The target is a DUF6894 domain-containing protein from Neorhizobium, possibly a single domain of it. Its binding site combines a helix bearing acidic and nonpolar side chains with neighbouring strands and an acidic loop.

Target sequence: MQRFYLHLNYLHDFVADPDGSEYPDLQTARFEALQGTRDLAADCLRRGEEFKLWSVRVCNADGDMLDEVFVQEALEGIIPVIAVPSASTVSTL

Starting minibinder, 87 residues: SSELAEKVRARREALREALAEGPEAGLEKGEEIYEFVKREAKKIEDEEIRFEVLRAAKRFLMFLQAGRPRLYEEGLEIIERILSRLQ

This is the structural model for those sequences.
């Protein structure tokens, strides 16, 4: 068990995780970040609202960023008609 | 046992009332409930259930931080279902 912090990174704002959570490994913490992002996106879709979250940053207690889950990554393969296929590709379309 | 699940359900009902008053009241109530769940979950002897509750509590906090009120109650319902397994 290790403590990870799941910070919400918005385009123009940053919401810190005050407590963190214990997970057995980074992969488990990353999975929670991914699923949380999908839950938030689903609510935005239901309401017809802009989804403003950019990423979830997975950090340790020292503030080191161990991973970052981008929204495009969380939605990849789920909404292929609308979304850019890769989070690393800046859309020129 | 189910006593904690019933306490969380009562708080979910209080959250629904606070949300009806406005988003600020709903957020304040939600934060109170998060702290309650975090405190009580640490007392759970069953390690698997304790871990599941704390994980669900983190997801509930994420919903509060994102300001998605519809998800607040859903997050607590998940916590209630996990806690019902203590029986």
């Amino acid at each position: 068990m290790q403590r990870f912090y799941l910070h919400l990174n918005y385009l123009h704002d940053f919401v810190a995780d005050p407590d963190g959570s214990e997970y057995p490994d980074l992969q488990t913490a990353r999975f929670e970040a991914l699923q949380g992002t999908r839950d938030l996106a689903a609510d935005c879709l239901r309401r017809g609202e802009e989804f403003k979250l950019w990423s979830v940053r997975v950090c340790n207690a020292d503030g080191d960023m161990l991973d970052e889950v981008f929204v495009q990554e969380a939605l990849e393969g789920i909404i292929p008609v609308i979304a850019v296929p890769s989070a690393s590709t800046v859309s020129t379309l | 046992s189910s006593e904690l699940a019933e306490k969380v359900r009562a708080r979910r009902e209080a959250l629904r009332e606070a949300l009806a008053e406005g988003p600020e009241a709903g957020l304040e109530k939600g934060e109170e409930i998060y702290e309650f769940v975090k405190r009580e979950a640490k007392k759970i002897e069953d390690e698997e259930i304790r871990f599941e509750v704390l994980r669900a509590a983190k997801r509930f906090l994420m919903f509060l931080q994102a300001g998605r009120p519809r998800l607040y109650e859903e997050g607590l319902e998940i916590i209630e279902r996990i806690l019902s397994r203590l029986q």

All structures and outcomes here are computed, with no experimental confirmation.

The binder's third helix supplies most of the starting interface, reaching from the target's loop at Asp17 to Gly20 across to its helix at Glu32 to Leu40. Each candidate makes substitutions in the template, the best binder design so far.

What happens with Phe51Lys, Leu61Glu and Met62Ile, all in the third helix?

Prediction: The candidate ranks far lower and has no reliable pose. In the template, Phe51 rests on target Met1, Tyr23 and Pro24, Leu61 on target Pro18, and Met62 on target Leu8, Gly36 and Leu40. Adding charges and a β-branched side chain may disrupt this packing, though no single substitution can be blamed.

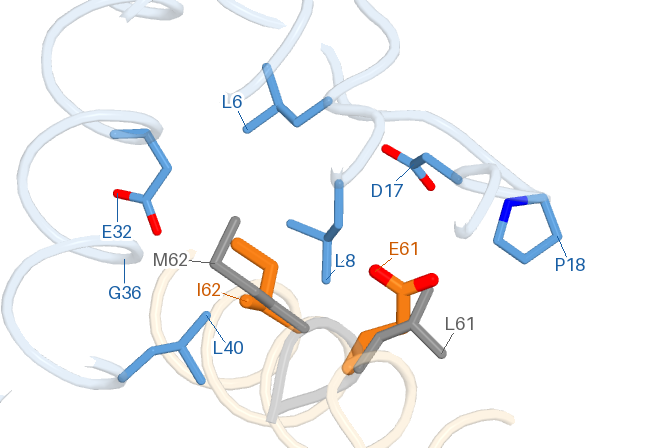
Met62Ile and Leu61Glu near target Leu8, Pro18 and Leu40, with old side chains gray, new ones orange and target residues blue. Dashes in these pictures mark polar contacts in a single prediction; some don't hold up in repeat predictions, and the text doesn't count them.

How does Gly67Arg, in the loop after the third helix, fare?

Prediction: It ranks higher and becomes the template. Neither glycine nor arginine makes a lasting contact with the target here, so the contacts do not explain the gain.

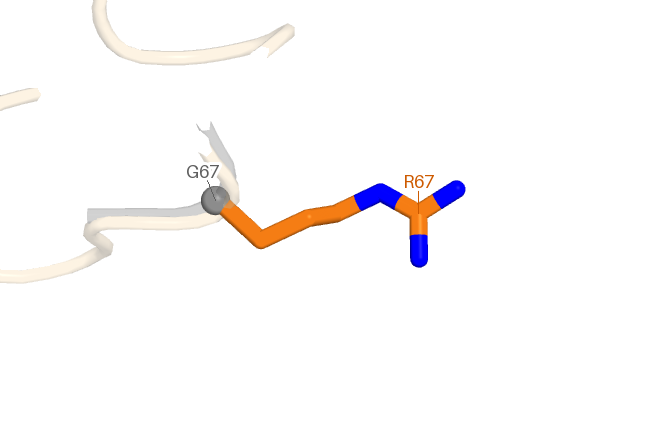
Gly67Arg, with no target residue near enough to draw.

What if Met62Lys is paired with the loop substitution Arg68Tyr?

Prediction: The pair ranks far lower, and its placement is uncertain. Lysine brings a charge to the nonpolar patch that Met62 covers. Tyrosine cannot reproduce the salt bridges from Arg68 to target Asp43 and Glu49, so either change could be costly.

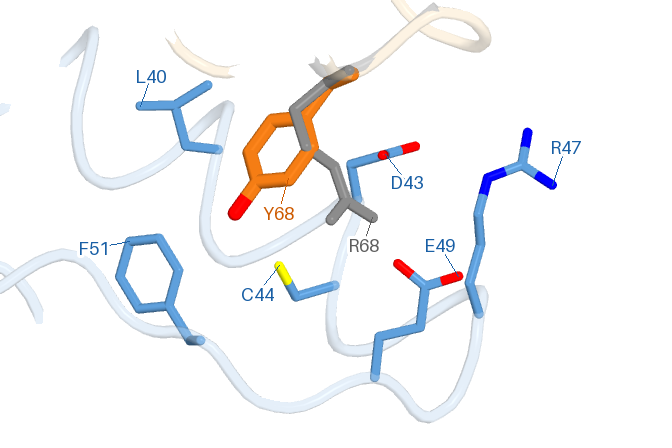
Arg68Tyr overlaid on the template's pose, near target Asp43, Cys44, Arg47 and Glu49.

Where do Phe51Met, Arg59His and Gln65Tyr, along the third helix, leave the design?

Prediction: It ranks far lower. Arg59 forms salt bridges with target Glu32 and Asp39, whereas the shorter, mostly neutral histidine hydrogen-bonds to Glu32 and loses Asp39. Binder Arg55 also lets go of that glutamate. Tyr65 packs against target Val15 and Pro18 but lacks glutamine's hydrogen bond to the target's Ala16 backbone, and Met51 keeps target Met1 while losing Tyr23. The lost polar pairings plausibly contribute to the fall.

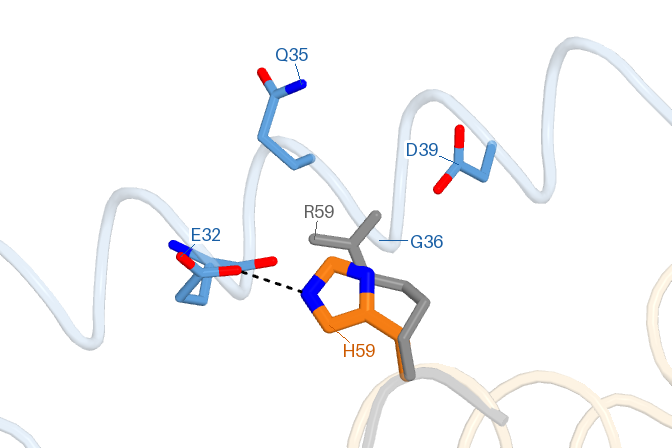
Arg59His beside target Glu32, Gln35, Gly36 and Asp39.

What do Leu71Asp and Arg81Glu do in the fourth helix?

Prediction: This candidate ranks far lower, with no dependable arrangement on the target. Leu71 lies against target Leu40 and Asp43, so aspartate would replace nonpolar packing with an acid beside an acid. Arg81 has no regular partner, although reversing its charge may also matter against an acidic site.

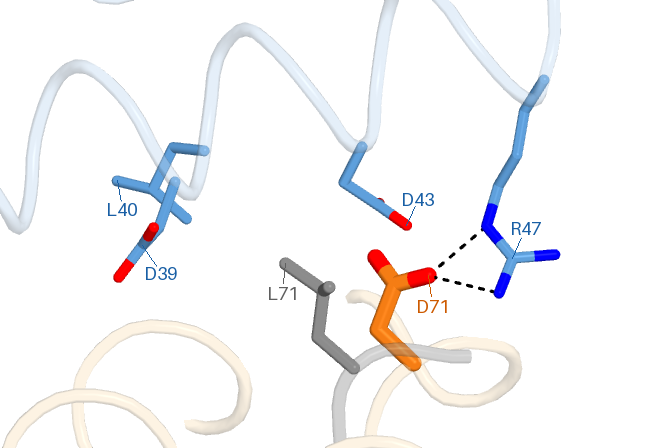
Leu71Asp near target Asp39, Leu40, Asp43 and Arg47.

What is the effect of Arg68Lys alone?

Prediction: It ranks far lower. Lysine retains the salt bridges to target Asp43 and Glu49 and is no longer close to the like charge of target Arg47, but it loses arginine's packing against target Cys44. Charge alone is apparently insufficient in this template, and arginine's reach and flat guanidinium group may fit better.

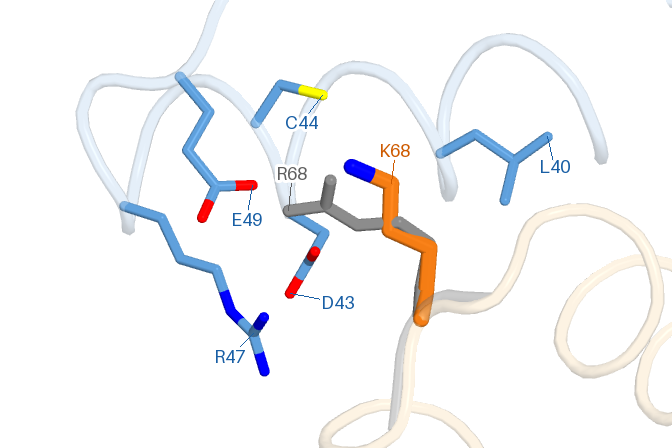
Arg68Lys among target Asp43, Cys44, Arg47 and Glu49.

How do Met62Glu and Gln65Ile, a helical turn apart, compare with the template?

Prediction: They rank far lower, and the complex is too uncertain to read. Glutamate would face target Leu8 and Leu40, a poor setting for a charge. Isoleucine might still cover target Val15, but its side chain cannot hydrogen-bond to the target's Ala16 backbone.

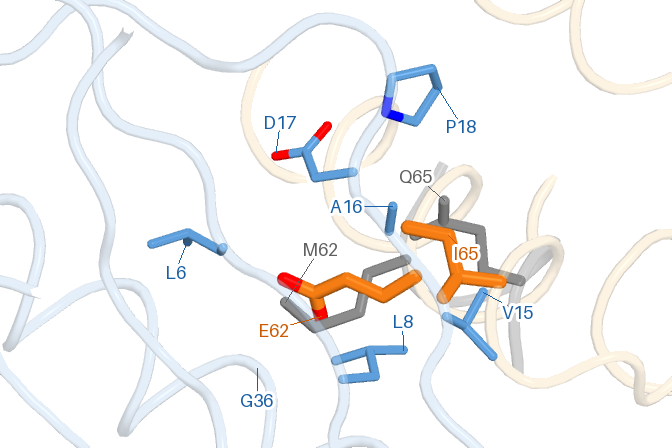
Gln65Ile and Met62Glu near target Leu8, Val15, Ala16 and Gly36.

What follows from Tyr34Arg, Gln65Lys and Arg70Ile, each on a different helix?

Prediction: The design ranks far lower and finds no clear pose. In the template, Tyr34 hydrogen-bonds to target Asp19, Gln65 meets target Val15 and Ala16, and Arg70 lies against target Arg46 and Arg47. Isoleucine should ease that last repulsion, but any benefit seems outweighed, perhaps by lost packing or hydrogen bonds.

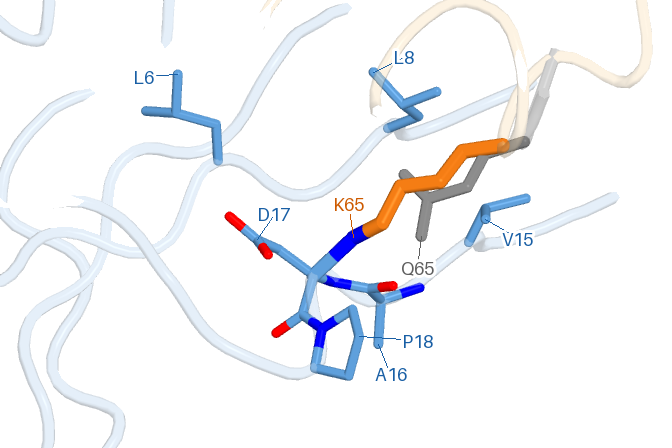
Gln65Lys beside target Val15, Ala16, Asp17 and Pro18.

What about Arg59His, Ala66Phe and Arg68Ile together?

Prediction: They rank far lower, leaving the binder's position unresolved. The two arginines being replaced pair with target Glu32, Asp39, Asp43 and Glu49. Ala66, at the end of the third helix, already touches target Leu40, so a phenyl ring may also be too bulky there.

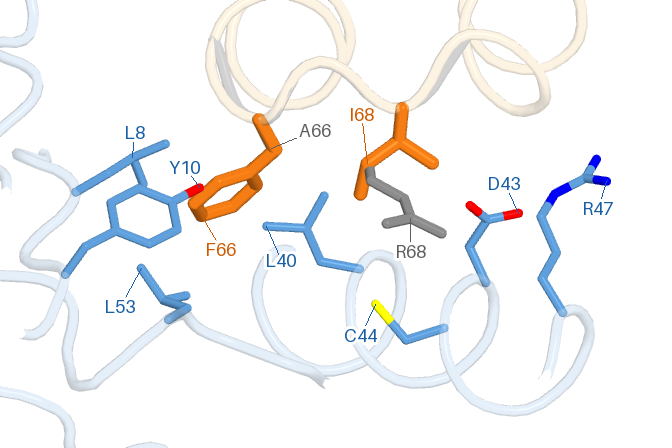
Ala66Phe and Arg68Ile overlaid on the template's pose, near target Tyr10, Leu40, Asp43 and Cys44.

How does the design respond to Phe63Lys with Glu74Tyr?

Prediction: It ranks far lower, without a trustworthy pose. Phe63 covers Asp39 and Leu40 on the target helix, while Glu74, in the binder's fourth helix, only grazes target Arg46. Losing the aromatic ring at 63 is a plausible cause, although the substitutions are not separated.

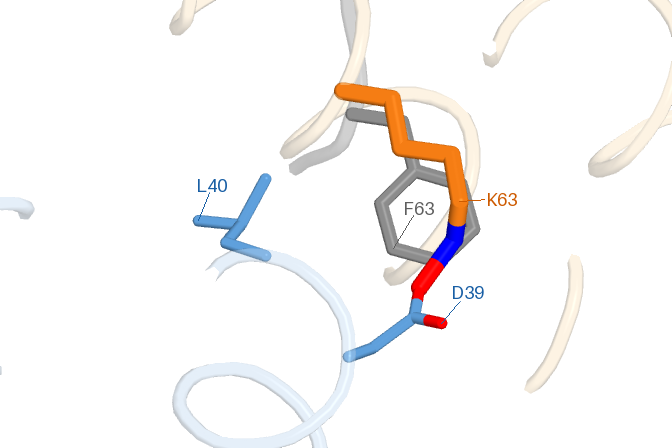
Phe63Lys next to target Asp39 and Leu40.

What happens when Arg55Asn, Arg68Trp and Arg70Gln are combined?

Prediction: The combination ranks far lower and cannot be placed with confidence. Neutral side chains cannot preserve the salt bridges from Arg55 to target Glu32 or from Arg68 to target Asp43 and Glu49. Removing the charge of Arg70 near target Arg46 and Arg47 evidently does not compensate.

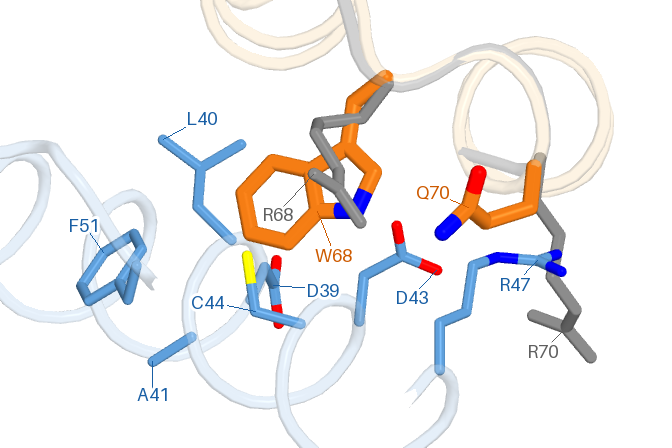
Arg68Trp and Arg70Gln overlaid on the template's pose, near target Asp43, Cys44 and Arg47.

Where do Leu61Lys and Phe63Tyr, both in the third helix, place the candidate?

Prediction: It ranks higher, and both substitutions enter the template. Tyr63 keeps a ring against target Asp39 and adds a hydrogen bond to it, giving up contact with target Leu40. Lys61 rests on target Pro18 as leucine does. Elsewhere, binder Met62 gains target Leu6, while binder Lys38 and Arg68 lose packing against target Asp19 and Cys44, respectively. A hydroxyl suits a carboxylate partner, which may explain the gain.

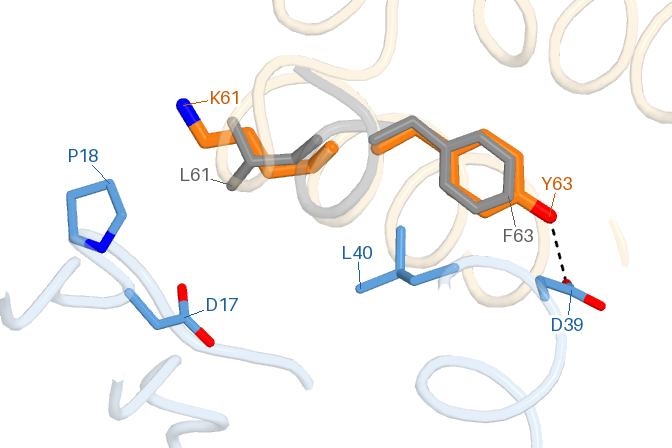
Phe63Tyr and Leu61Lys with target Asp17, Pro18, Asp39 and Leu40.

What do Tyr34Phe in the second helix and Arg55Val in the third change?

Prediction: The candidate ranks about the same, so the template stays. Phe34 still touches target Asp19 but loses the hydrogen bond. Val55 trades the salt bridge with target Glu32 for packing alone, against that residue and target Tyr23. Among other shifts, binder Lys61 gains a salt bridge to target Asp19 and binder Lys58 loses its bond to the target's Gly20 backbone, so gains and losses may cancel.

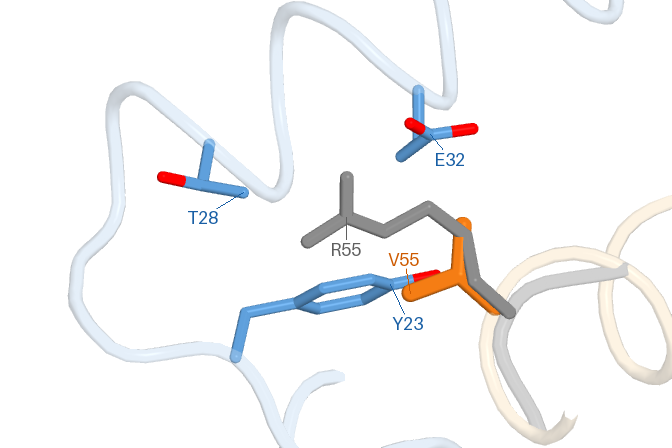
Arg55Val near target Tyr23, Thr28 and Glu32.

What if Lys61Leu restores the original residue at that position?

Prediction: The rank is essentially unchanged, and the template keeps lysine. Either side chain lies against target Pro18. Because this candidate retains Tyr63, it points to Phe63Tyr as the source of the earlier improvement.

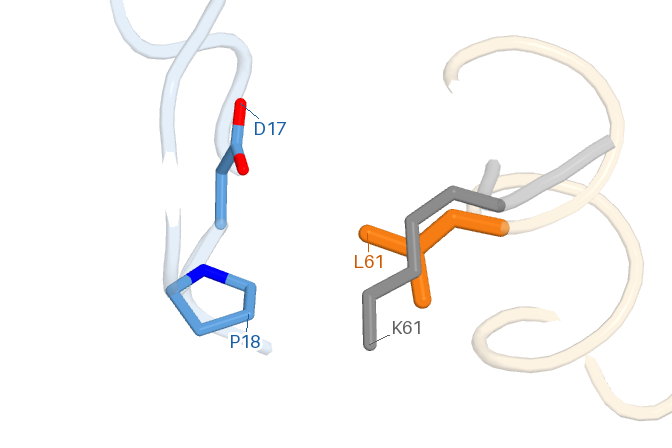
Lys61Leu beside target Asp17 and Pro18.

How do Tyr63Phe, Arg68Ser and Arg81Ser fare together?

Prediction: They rank lower. Phe63 regains target Leu40 but loses the hydrogen bond to target Asp39. Ser68 merely brushes target Leu40 and Asp43, with the salt bridges gone, and binder position 81 remains out of contact. Both polar losses could matter. The contacts do not explain why this drop is smaller than that of Arg68Lys, which is made in an earlier template.

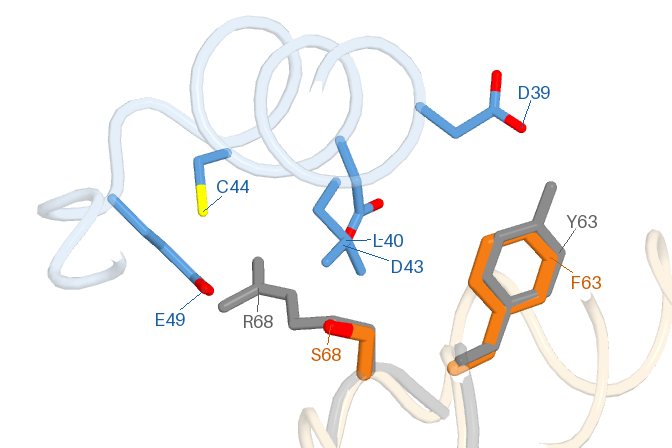
Arg68Ser and Tyr63Phe near target Asp39, Leu40, Asp43 and Glu49.

What comes of Glu31Lys, Gln65Leu and Glu74Arg, in the second, third and fourth helices?

Prediction: This candidate ranks higher and becomes the template. Leu65 gives up the bond to the target's Ala16 backbone and packs against target Val15 and Asp17. Position 31 has no lasting contact before or after, and Arg74 replaces a salt bridge to target Arg46 with a like charge. Meanwhile, binder Lys58 gains target Tyr23 and the Glu22 backbone, and binder Lys61 pairs with target Asp17. Binder Tyr34 and Phe51 lose target Asp19 and Met1, respectively. The new packing or a more positive binder may help, but no substitution can be credited alone.

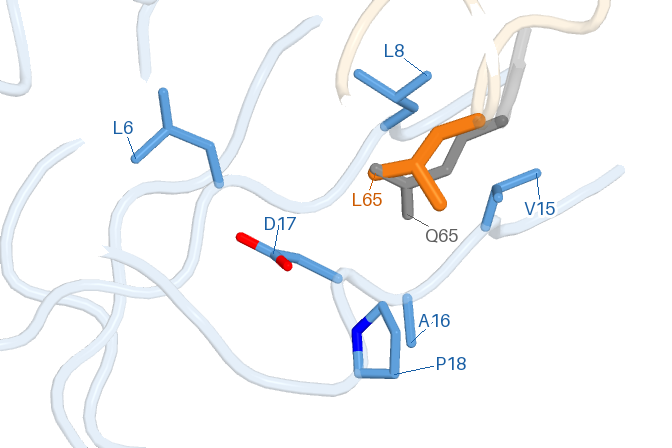
Gln65Leu among target Leu8, Val15, Ala16 and Asp17.

What does Lys58Leu do in the middle of the third helix?

Prediction: It ranks far lower and is not kept. Leucine retains contact with target Tyr23 but loses target Ser21 and the hydrogen bond to the target's Glu22 backbone. Binder Leu65 gains target Leu8, while binder Arg59 loses target Gly36. This strand seems to favor a long side chain with a hydrogen-bond donor at its tip.

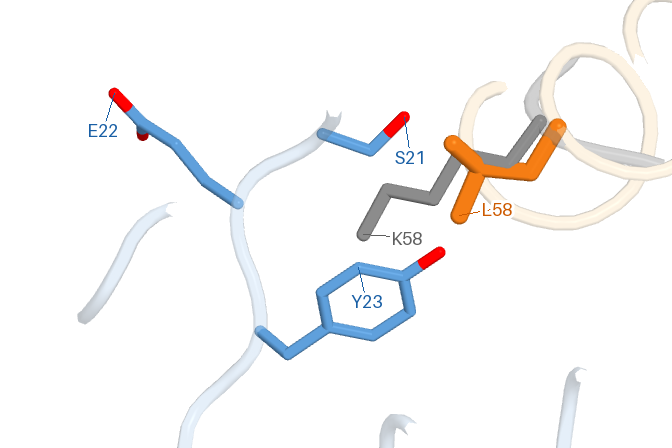
Lys58Leu beside target Ser21, Glu22 and Tyr23.

The best design overall carries Glu31Lys, Leu61Lys, Phe63Tyr, Gln65Leu, Gly67Arg and Glu74Arg. It ranks far higher than the start, and its interface is predicted with confidence.

Final sequence: SSELAEKVRARREALREALAEGPEAGLEKGKEIYEFVKREAKKIEDEEIRFEVLRAAKRFKMYLLARRPRLYERGLEIIERILSRLQ

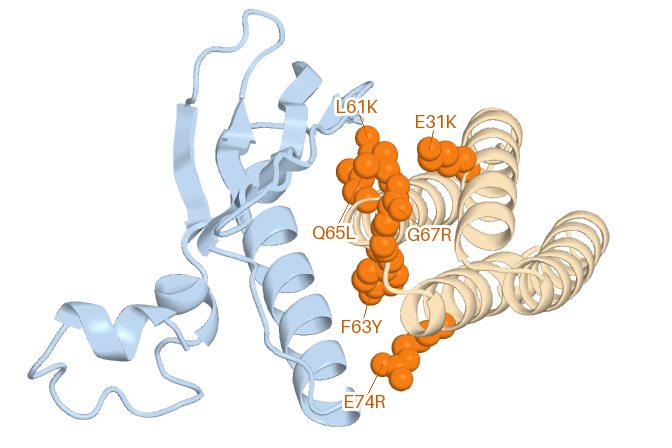
The final complex, with the target pale blue, the binder pale orange and side chains that differ from the start as orange spheres.

Against this target, the predictions favor a helix with a nonpolar centre and positively charged edges. In the centre, binder Met62, Leu65, Ala66 and the neighbouring helix's Leu71 cover target Leu8, Val15, Gly36 and Leu40. At the edges, the clearest preferences are lysine at 58 to reach the target's Glu22 backbone, tyrosine at 63 to hydrogen-bond with target Asp39, and arginine at 68 facing target Asp43 and Glu49. Binder Arg59, spanning target Glu32 and Asp39, also looks worth keeping, though it is only changed in combination. Arginine is favored over glycine at binder position 67 for reasons the contacts leave open.

Binder position 61 accepts leucine or lysine, and Tyr34Phe with Arg55Val is tolerated. The predictions argue against leucine at 58 and against replacing Arg68, even with lysine. On the less direct evidence of combined substitutions, they also discourage charges at binder positions 62, 63 and 71 and a bulky ring at 66.